Q: The target is excinuclease from Kurthia zopfii, and the binder is a 71-residue miniprotein.
Target sequence: MNKRFKITKLDEQQNPTLTLEQCKEYFGTMPDFTYEDAFISKNKEGVTMTIKGDFFMWQIQDVSFPFRFFDGEIYVAVSHPIIMEKVQEIAGDLQAEFIEG
Starting design: SMTREEIRRRIRRASRRAGDPLPPEEVEALVDFAMSSEQLAEVVEQAVQSDPETTRRALRRLLRMILRAAQ

Co-folded model of the target and the binder:
Amino acid sequence: MNKRFKITKLDEQQNPTLTLEQCKEYFGTMPDFTYEDAFISKNKEGVTMTIKGDFFMWQIQDVSFPFRFFDGEIYVAVSHPIIMEKVQEIAGDLQAEFIEG
Amino acid sequence: SMTREEIRRRIRRASRRAGDPLPPEEVEALVDFAMSSEQLAEVVEQAVQSDPETTRRALRRLLRMILRAAQ
């Protein structure tokens, strides 16, 4: 079960308001996250791809899970309840909402 | 990627080597965790390939996280 969630904080006009600076400040206080400006992934054919972007990598025992900031929102793939628990923690700390999609 | 049966076997073997044999329900929770994604499988693979004390700590930490998230 692999669902995509986003963490968002909308103003009255439904515009996302999180900024990269706010995210860097927040995640910078958390010892289990690191910021990366690129992410390495493999496509279905096994080809390695480097994706430039703003990634807050959550570390579980030296394995990283990307939380990607893009256009005022944070995106994450949720494959297990432990990831969902982290999403809820982050959303609470940022006074934001989490939405599937 | 490993099959469910291979992951189960490796977890059991590693926990016994660590002097901390896990009951079947805890083994299955770790198997389910490892089958959830390739990244979570990698977490378990790294844990079972470590020295016995590191393995024991890593598997117990994962179990605590899994059980807490199930509440």
The structures and binding effects discussed here are all computed estimates, and only experiments could confirm them. The starting design is the first template. Does the E42M variant show enhanced predicted affinity over it?

A: No, the predicted affinity is comparable, so the template stays as it is. Residue 42 sits on the binder's helix 3, where Glu42 lies against the target's Val63. Met42 rests on the same valine. Swapping a charged side chain for a greasy one might be expected to help beside valine, but the contact is kept rather than extended, which may be why little changes.

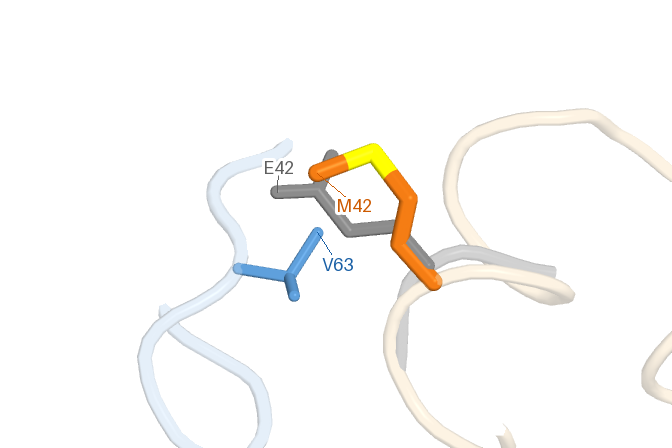
Close-up of E42M, with the old side chain in gray, the new one in orange and the target's Val63 in blue. The close-ups each come from a single predicted structure, whose polar contacts are dashed; the description keeps to bonds found in a majority of the models.

Q: What does Q46N/T55A do to the binder's predicted affinity for the target?

A: It raises it, by a large margin in the predictions, and both substitutions enter the template. On helix 3, Gln46 only grazes the target's Gln61, Asp62 and Val63. The shorter Asn46 makes a hydrogen bond from its side chain to the backbone of the target's Gln61. Residue 55, on helix 4, has no steady target contact as either Thr or Ala. The new hydrogen bond is a plausible source of the gain, but the two changes are not tested apart.

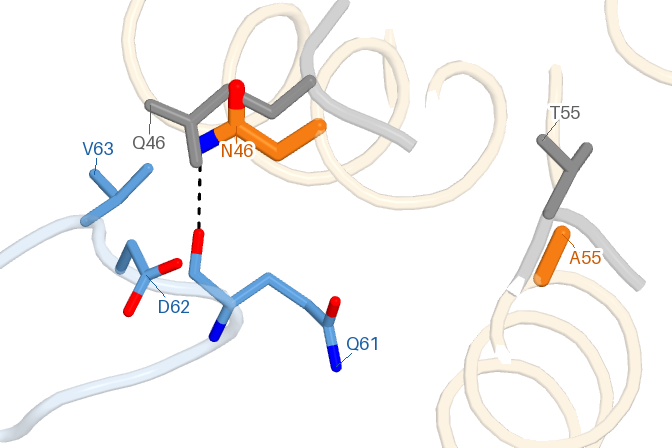
Close-up of Q46N/T55A beside the target's Gln61, Asp62 and Val63.

Q: Report the expected binding outcome of A47P/L62A relative to the template.

A: Likely impaired, and severely. In the template, Ala47 on helix 3 has a slight contact with the target's Gln61, and Leu62 on helix 4 a slight one with Ile60. With both replaced, the model no longer settles on a trustworthy binding arrangement, so there are no new contacts to compare. Proline fits poorly inside a helix, and Ala62 is smaller than leucine; either could contribute, and the pair cannot say which. The template is unchanged.

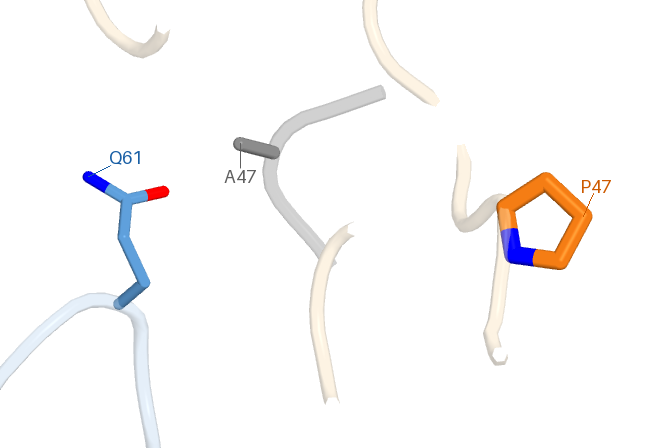
Close-up of A47P, laid onto the earlier design's pose, with the target's Gln61.

Q: Is predicted binding to the target worse or better with E42L/I66T?

A: Worse, so neither substitution is kept. Leu42 still packs against the target's Val63, as Glu42 does. On helix 4, Ile66 and its replacement Thr66 both make only light contact with the target's His80 and Ile82. The listed contacts therefore don't explain the drop. Threonine is smaller and more polar than isoleucine, which may suit this spot less, but that remains a guess.

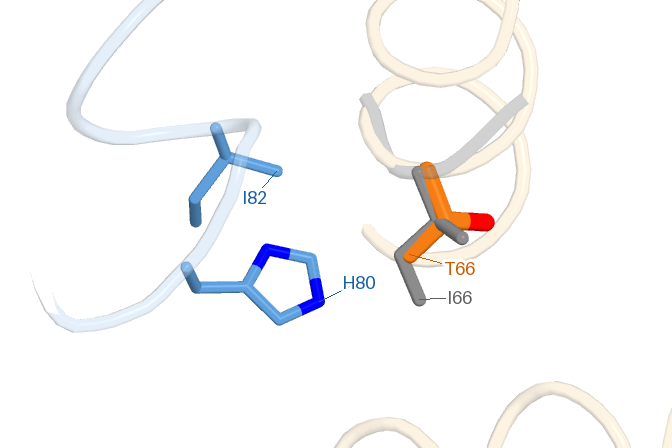
Close-up of I66T beside the target's His80 and Ile82.

Q: Does V43A strengthen or weaken the modelled complex with the target?

A: It weakens it greatly in the predictions, and Val43 stays in the template. This is a single substitution, so the effect belongs to position 43. Val43, on helix 3, packs against the target's Ile60, Gln61, Val63 and Phe65. Ala43 keeps only faint contact with the first three and loses Phe65. The likely reason is size: alanine is too small to fill the space that valine occupies against this largely hydrophobic strand surface.

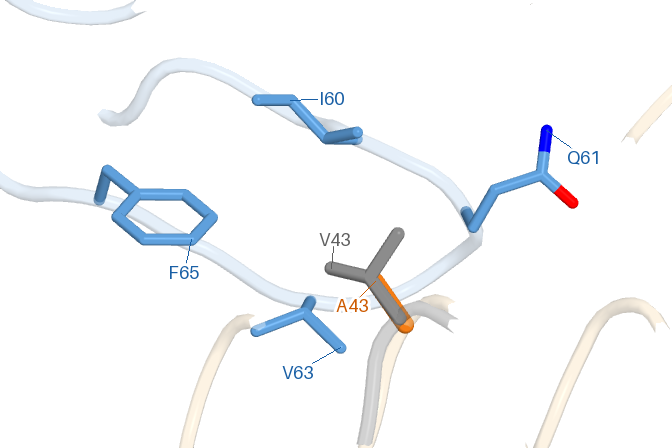
Close-up of V43A beside the target's Ile60, Gln61, Val63 and Phe65.

Q: Assume F33A/E42Q were introduced. Is binding to the target predicted to drop?

A: Yes, it is predicted to drop, and the template stands. Phe33, on helix 2, packs on the target's His80 and Ile82; Ala33 just grazes His80. Gln42 still covers Val63, as Glu42 does. Elsewhere, Ala58 gains packing on the target's Gln61 and Ile66 on Ile82, while Val43 loses its packing on Gln61 and Ala69 its packing on Ile82. The loss of the large aromatic side chain at 33 probably matters, though the two substitutions are not separated here.

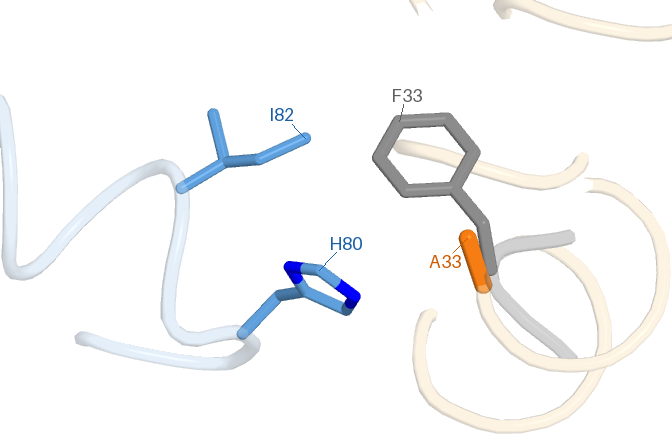
Close-up of F33A beside the target's His80 and Ile82.

Q: Does the A58L variant show enhanced predicted affinity over the template?

A: Yes, enhanced in the predictions, and Leu58 joins the template. Position 58 is on helix 4, facing the target's Gln61. Ala58 hardly reaches that residue. Leu58 packs against it, and the binder's backbone at 58 also hydrogen-bonds to it. The larger side chain probably helps by covering more of the glutamine.

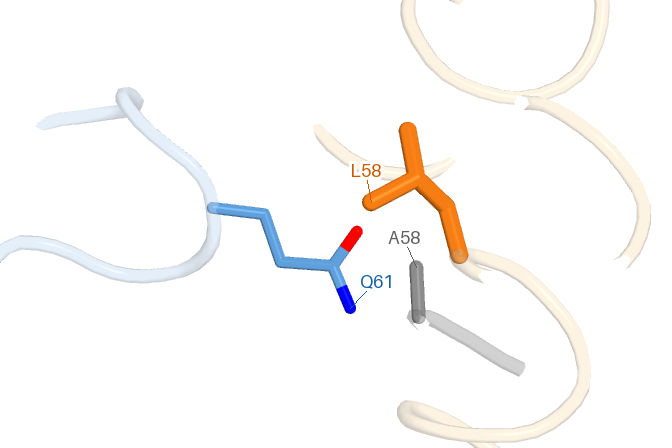
Close-up of A58L beside the target's Gln61.

Q: What does F33W/A69G do to the binder's predicted affinity?

A: It lowers it sharply in the predictions, so the template keeps Phe33 and Ala69. Phe33 packs on the target's His80 and Ile82, while Ala69, near the end of helix 4, packs on Pro81 and Ile82. The variant yields no dependable pose, leaving its own contacts unknown. Tryptophan is bulkier than phenylalanine and glycine has no side chain to pack with, so either change could disturb this neighboring pair of contacts.

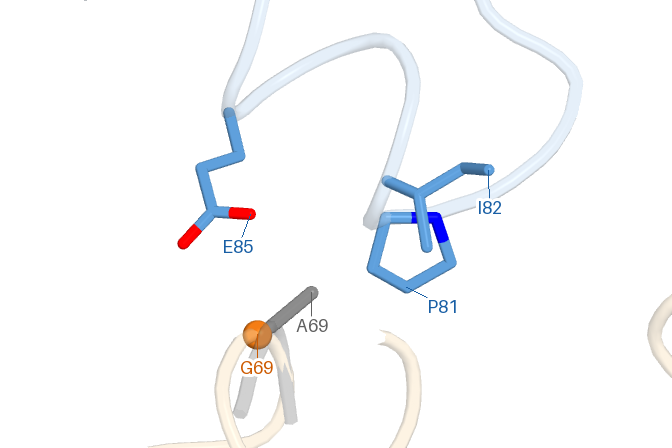
Close-up of A69G, laid onto the earlier design's pose, with the target's Pro81, Ile82 and Glu85.

Q: Report the expected binding outcome of E42Y/A69P relative to the template.

A: Likely impaired, again by a large margin, and nothing is carried forward. The contacts at stake are Glu42 against the target's Val63 and Ala69 against Pro81 and Ile82. Neither can be traced in the variant, whose predicted placement on the target is unreliable. Tyrosine is much bulkier than glutamate and proline is a poor helix residue, but the result doesn't show which substitution is to blame.

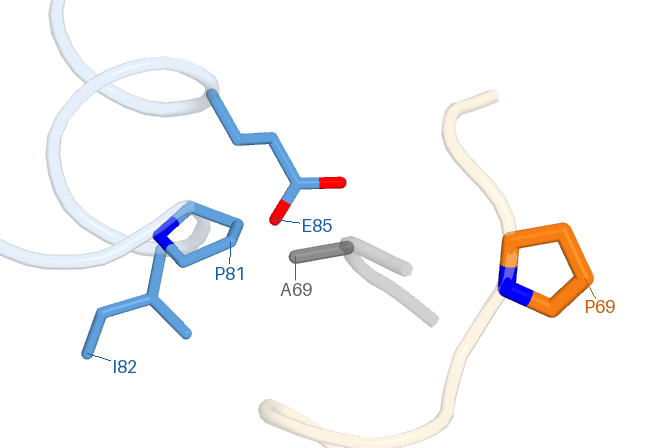
Close-up of A69P, laid onto the earlier design's pose, with the target's Pro81, Ile82 and Glu85.

Q: Is predicted binding to the target worse or better with Q39F/L62S?

A: Much worse, and the template is retained. Gln39 on helix 3 packs on the target's Phe65, and Leu62 on helix 4 now packs on the target's Gln61. Phe39 might look like a natural partner for another phenylalanine, yet the variant has no well-defined binding pose. Ser62 gives up most of leucine's hydrophobic bulk, a possible cause, but Phe39 could equally be the problem.

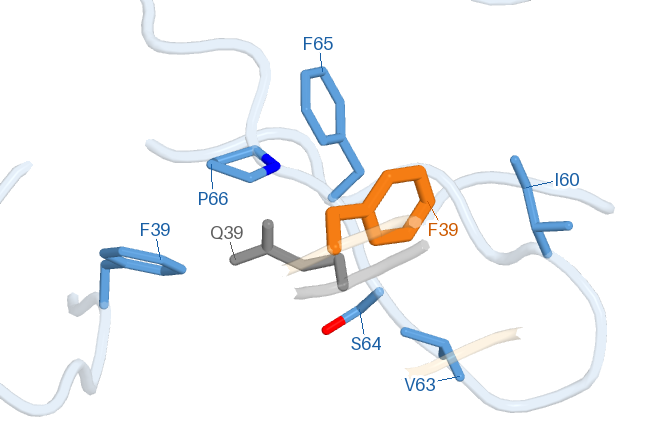
Close-up of Q39F beside the target's Phe39, Ile60, Val63, Ser64, Phe65 and Pro66.

Q: Does F33S strengthen or weaken the modelled complex?

A: It weakens it greatly in the predictions, and Phe33 remains. Here position 33 is changed alone. Phe33 packs on the target's His80 and Ile82, whereas the Ser33 variant is not placed on the target with any certainty. A small polar side chain likely cannot replace the broad hydrophobic surface that phenylalanine offers these two residues.

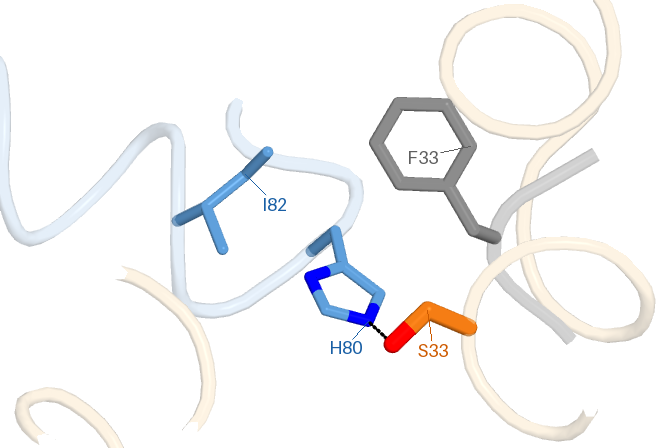
Close-up of F33S beside the target's His80 and Ile82.

Q: Assume Q39V/A69D were introduced. Is binding to the target predicted to drop?

A: Yes, it is predicted to drop steeply, so the template does not move. Val39 still packs on the target's Phe65, as Gln39 does. Asp69 keeps contact with Ile82 but loses Pro81, and its negative charge lies close to the target's Glu85, also negative. Val43 also loses its packing on Gln61, and Met65 its packing on Trp58. Charge repulsion at 69 is the likeliest reason, though Q39V is not cleared by this pairing.

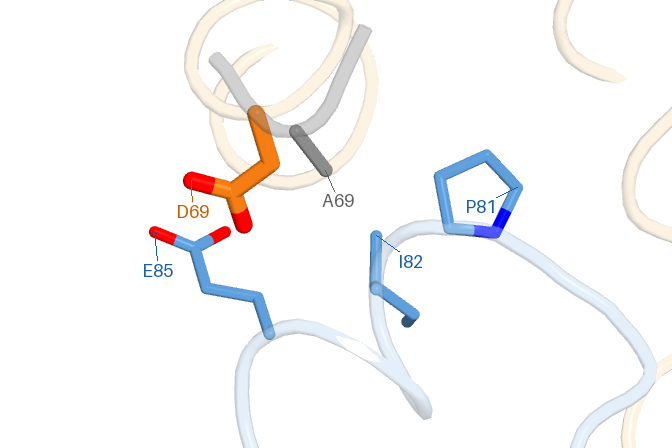
Close-up of A69D beside the target's Pro81, Ile82 and Glu85.

Q: Does the S37K/L58I variant show enhanced predicted affinity over the template?

A: No, it is strongly diminished in the predictions, and both original residues stay. Ser37, in a loop, lightly touches the target's Phe65 and Ser79. Leu58 packs on Gln61, with the backbone hydrogen bond alongside. No confident arrangement emerges for the variant. Isoleucine is as hydrophobic a choice as leucine, so polarity doesn't explain the result; the long, charged Lys37 may, but the contacts cannot settle it.

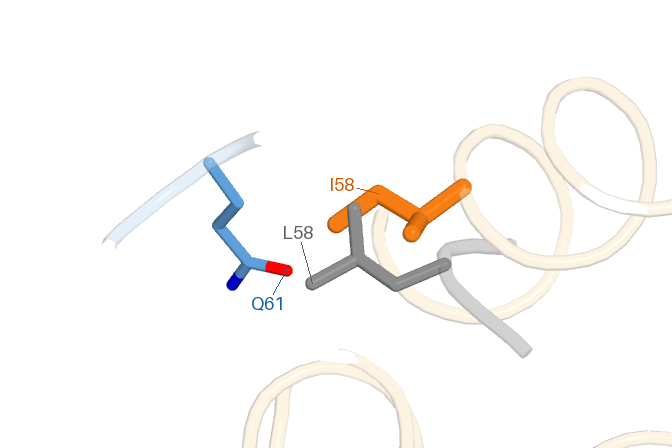
Close-up of L58I beside the target's Gln61.

Q: What does S36Q/I66Y do to the binder's predicted affinity?

A: It lowers it by a wide margin in the predictions, and the template is kept. Ser36 on helix 2 hydrogen-bonds through its side chain to the backbone of the target's Ser79, and packs on Ser79 and His80. Ile66 packs on His80 too. Both replacements are larger, so crowding around His80 is a reasonable suspicion. The variant's pose is too uncertain to check it.

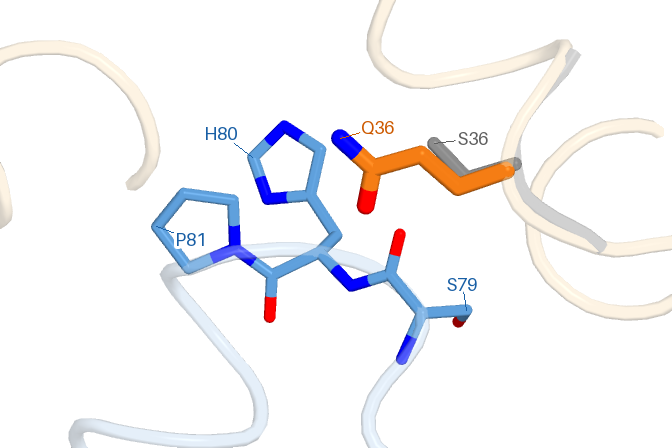
Close-up of S36Q, laid onto the earlier design's pose, with the target's Ser79, His80 and Pro81.

Q: Report the expected binding outcome of E42F/M65F relative to the template.

A: Likely impaired, and heavily, so neither phenylalanine is adopted. Glu42 packs on the target's Val63, and Met65 on helix 4 packs on Trp58 and Ile82. The variant's pose cannot be relied on. Both new side chains are hydrophobic, so greasiness alone evidently isn't enough; rigid aromatic rings may fit less well than the flexible methionine, but the pair leaves that open.

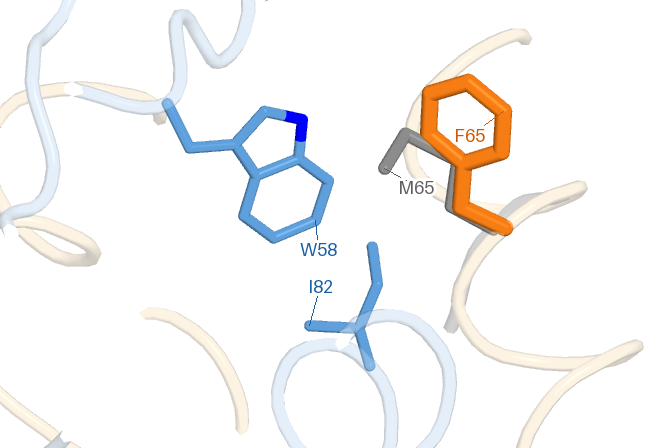
Close-up of M65F beside the target's Trp58 and Ile82.

Q: Is predicted binding to the target worse or better with V43E/L62I?

A: Far worse, and the template holds. Val43 packs on the target's Ile60, Gln61 and Val63, and Leu62 on Gln61. The model finds no secure pose for the variant. Glu43 would bring a negative charge to a mostly hydrophobic patch, a likely cause given how poorly V43A fares. L62I is a milder change, but its share is unknown.

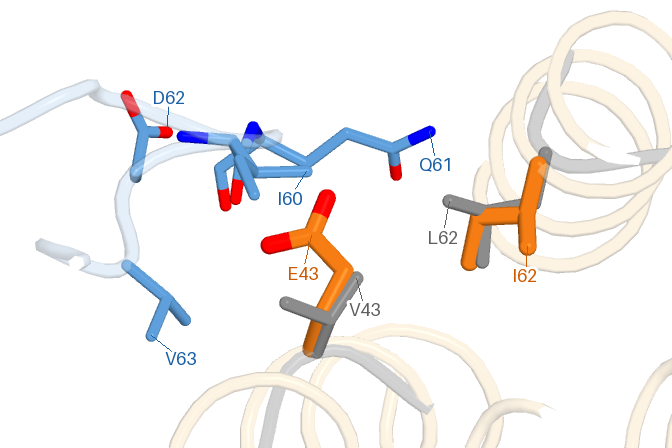
Close-up of V43E/L62I, laid onto the earlier design's pose, with the target's Ile60, Gln61, Asp62 and Val63.

Q: Does F33L strengthen or weaken the modelled complex?

A: It does neither in the predictions, so the template keeps Phe33. Leu33 still packs on the target's His80 and Ile82, which suggests that a sizeable hydrophobic side chain is enough here. Other contacts shift. The hydrogen bonds from Ser36 to Ser79 and from the backbone at 58 to Gln61 disappear, as does Ile66's packing on His80. Meanwhile Leu40 and Val43 gain packing on Phe65, and Met65 on Ile60.

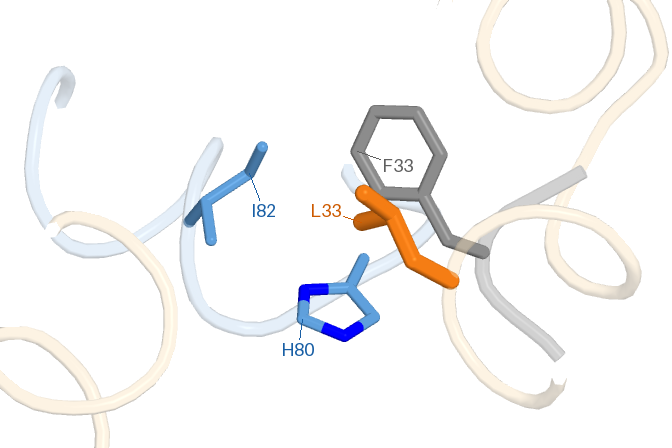
Close-up of F33L beside the target's His80 and Ile82.

Q: Assume L58R/R61Q were introduced. Is binding to the target predicted to drop?

A: No, it's predicted to rise, and both substitutions enter the template. Arg58 keeps the packing and backbone hydrogen bond to the target's Gln61 and adds a salt bridge to Asp62. The binder's Arg61 only brushes the target's Gln61, while its replacement, Gln61, hydrogen-bonds with it. Asn46 also gains a hydrogen bond to Asp62 and packs on it. Opposite charges at 58 and Asp62 probably help, but the pair shares the credit.

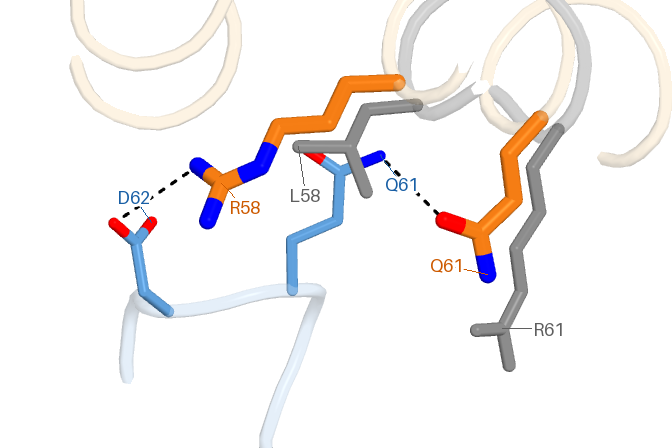
Close-up of L58R/R61Q beside the target's Gln61 and Asp62.

Q: Which design ranks best overall, and how does it differ from the start?

A: The last template does, and it is predicted to bind far better than the starting design. It carries Q46N, T55A, A58R (reached by way of leucine) and R61Q.
Final design: SMTREEIRRRIRRASRRAGDPLPPEEVEALVDFAMSSEQLAEVVENAVQSDPETARRRLRQLLRMILRAAQ

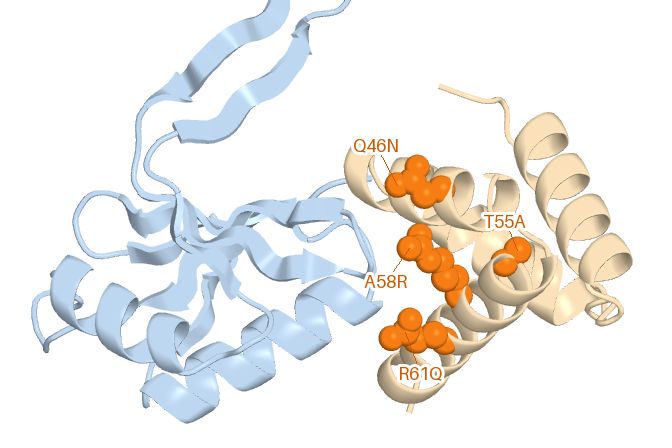
The whole final complex, with the target in pale blue, the binder in pale orange and the side chains that differ from the start as orange spheres.

Q: What does this target want from a binder?

A: The predictions favor hydrophobic side chains of the right size on the target's exposed strands and on the stretch from His80 to Ile82. Position 33 needs a large one: Phe and Leu rank alike, while Ser fails badly. Position 43 wants Val, since Ala alone costs a great deal. Met65 and Ile66 also pack in this area, but their replacements were tried only in pairs, as were those of Leu62, so their individual needs are less certain.

Around the target's Gln61 and Asp62, the predictions favor polar and positively charged groups: Asn46, Arg58 and the binder's own Gln61. Leu58 improves on Ala58, and the arginine design improves again, though alongside R61Q. Ser36 supplies a small polar contact to Ser79. Near Glu85, Arg68 forms a salt bridge, and a small, uncharged Ala69 looks safest; acidic residues are best avoided there. Position 42 accepts Met as readily as Glu, but its aromatic replacements appear only in pairs that fare badly. Proline within the helices is also a poor bet, though it too was tested only in combination.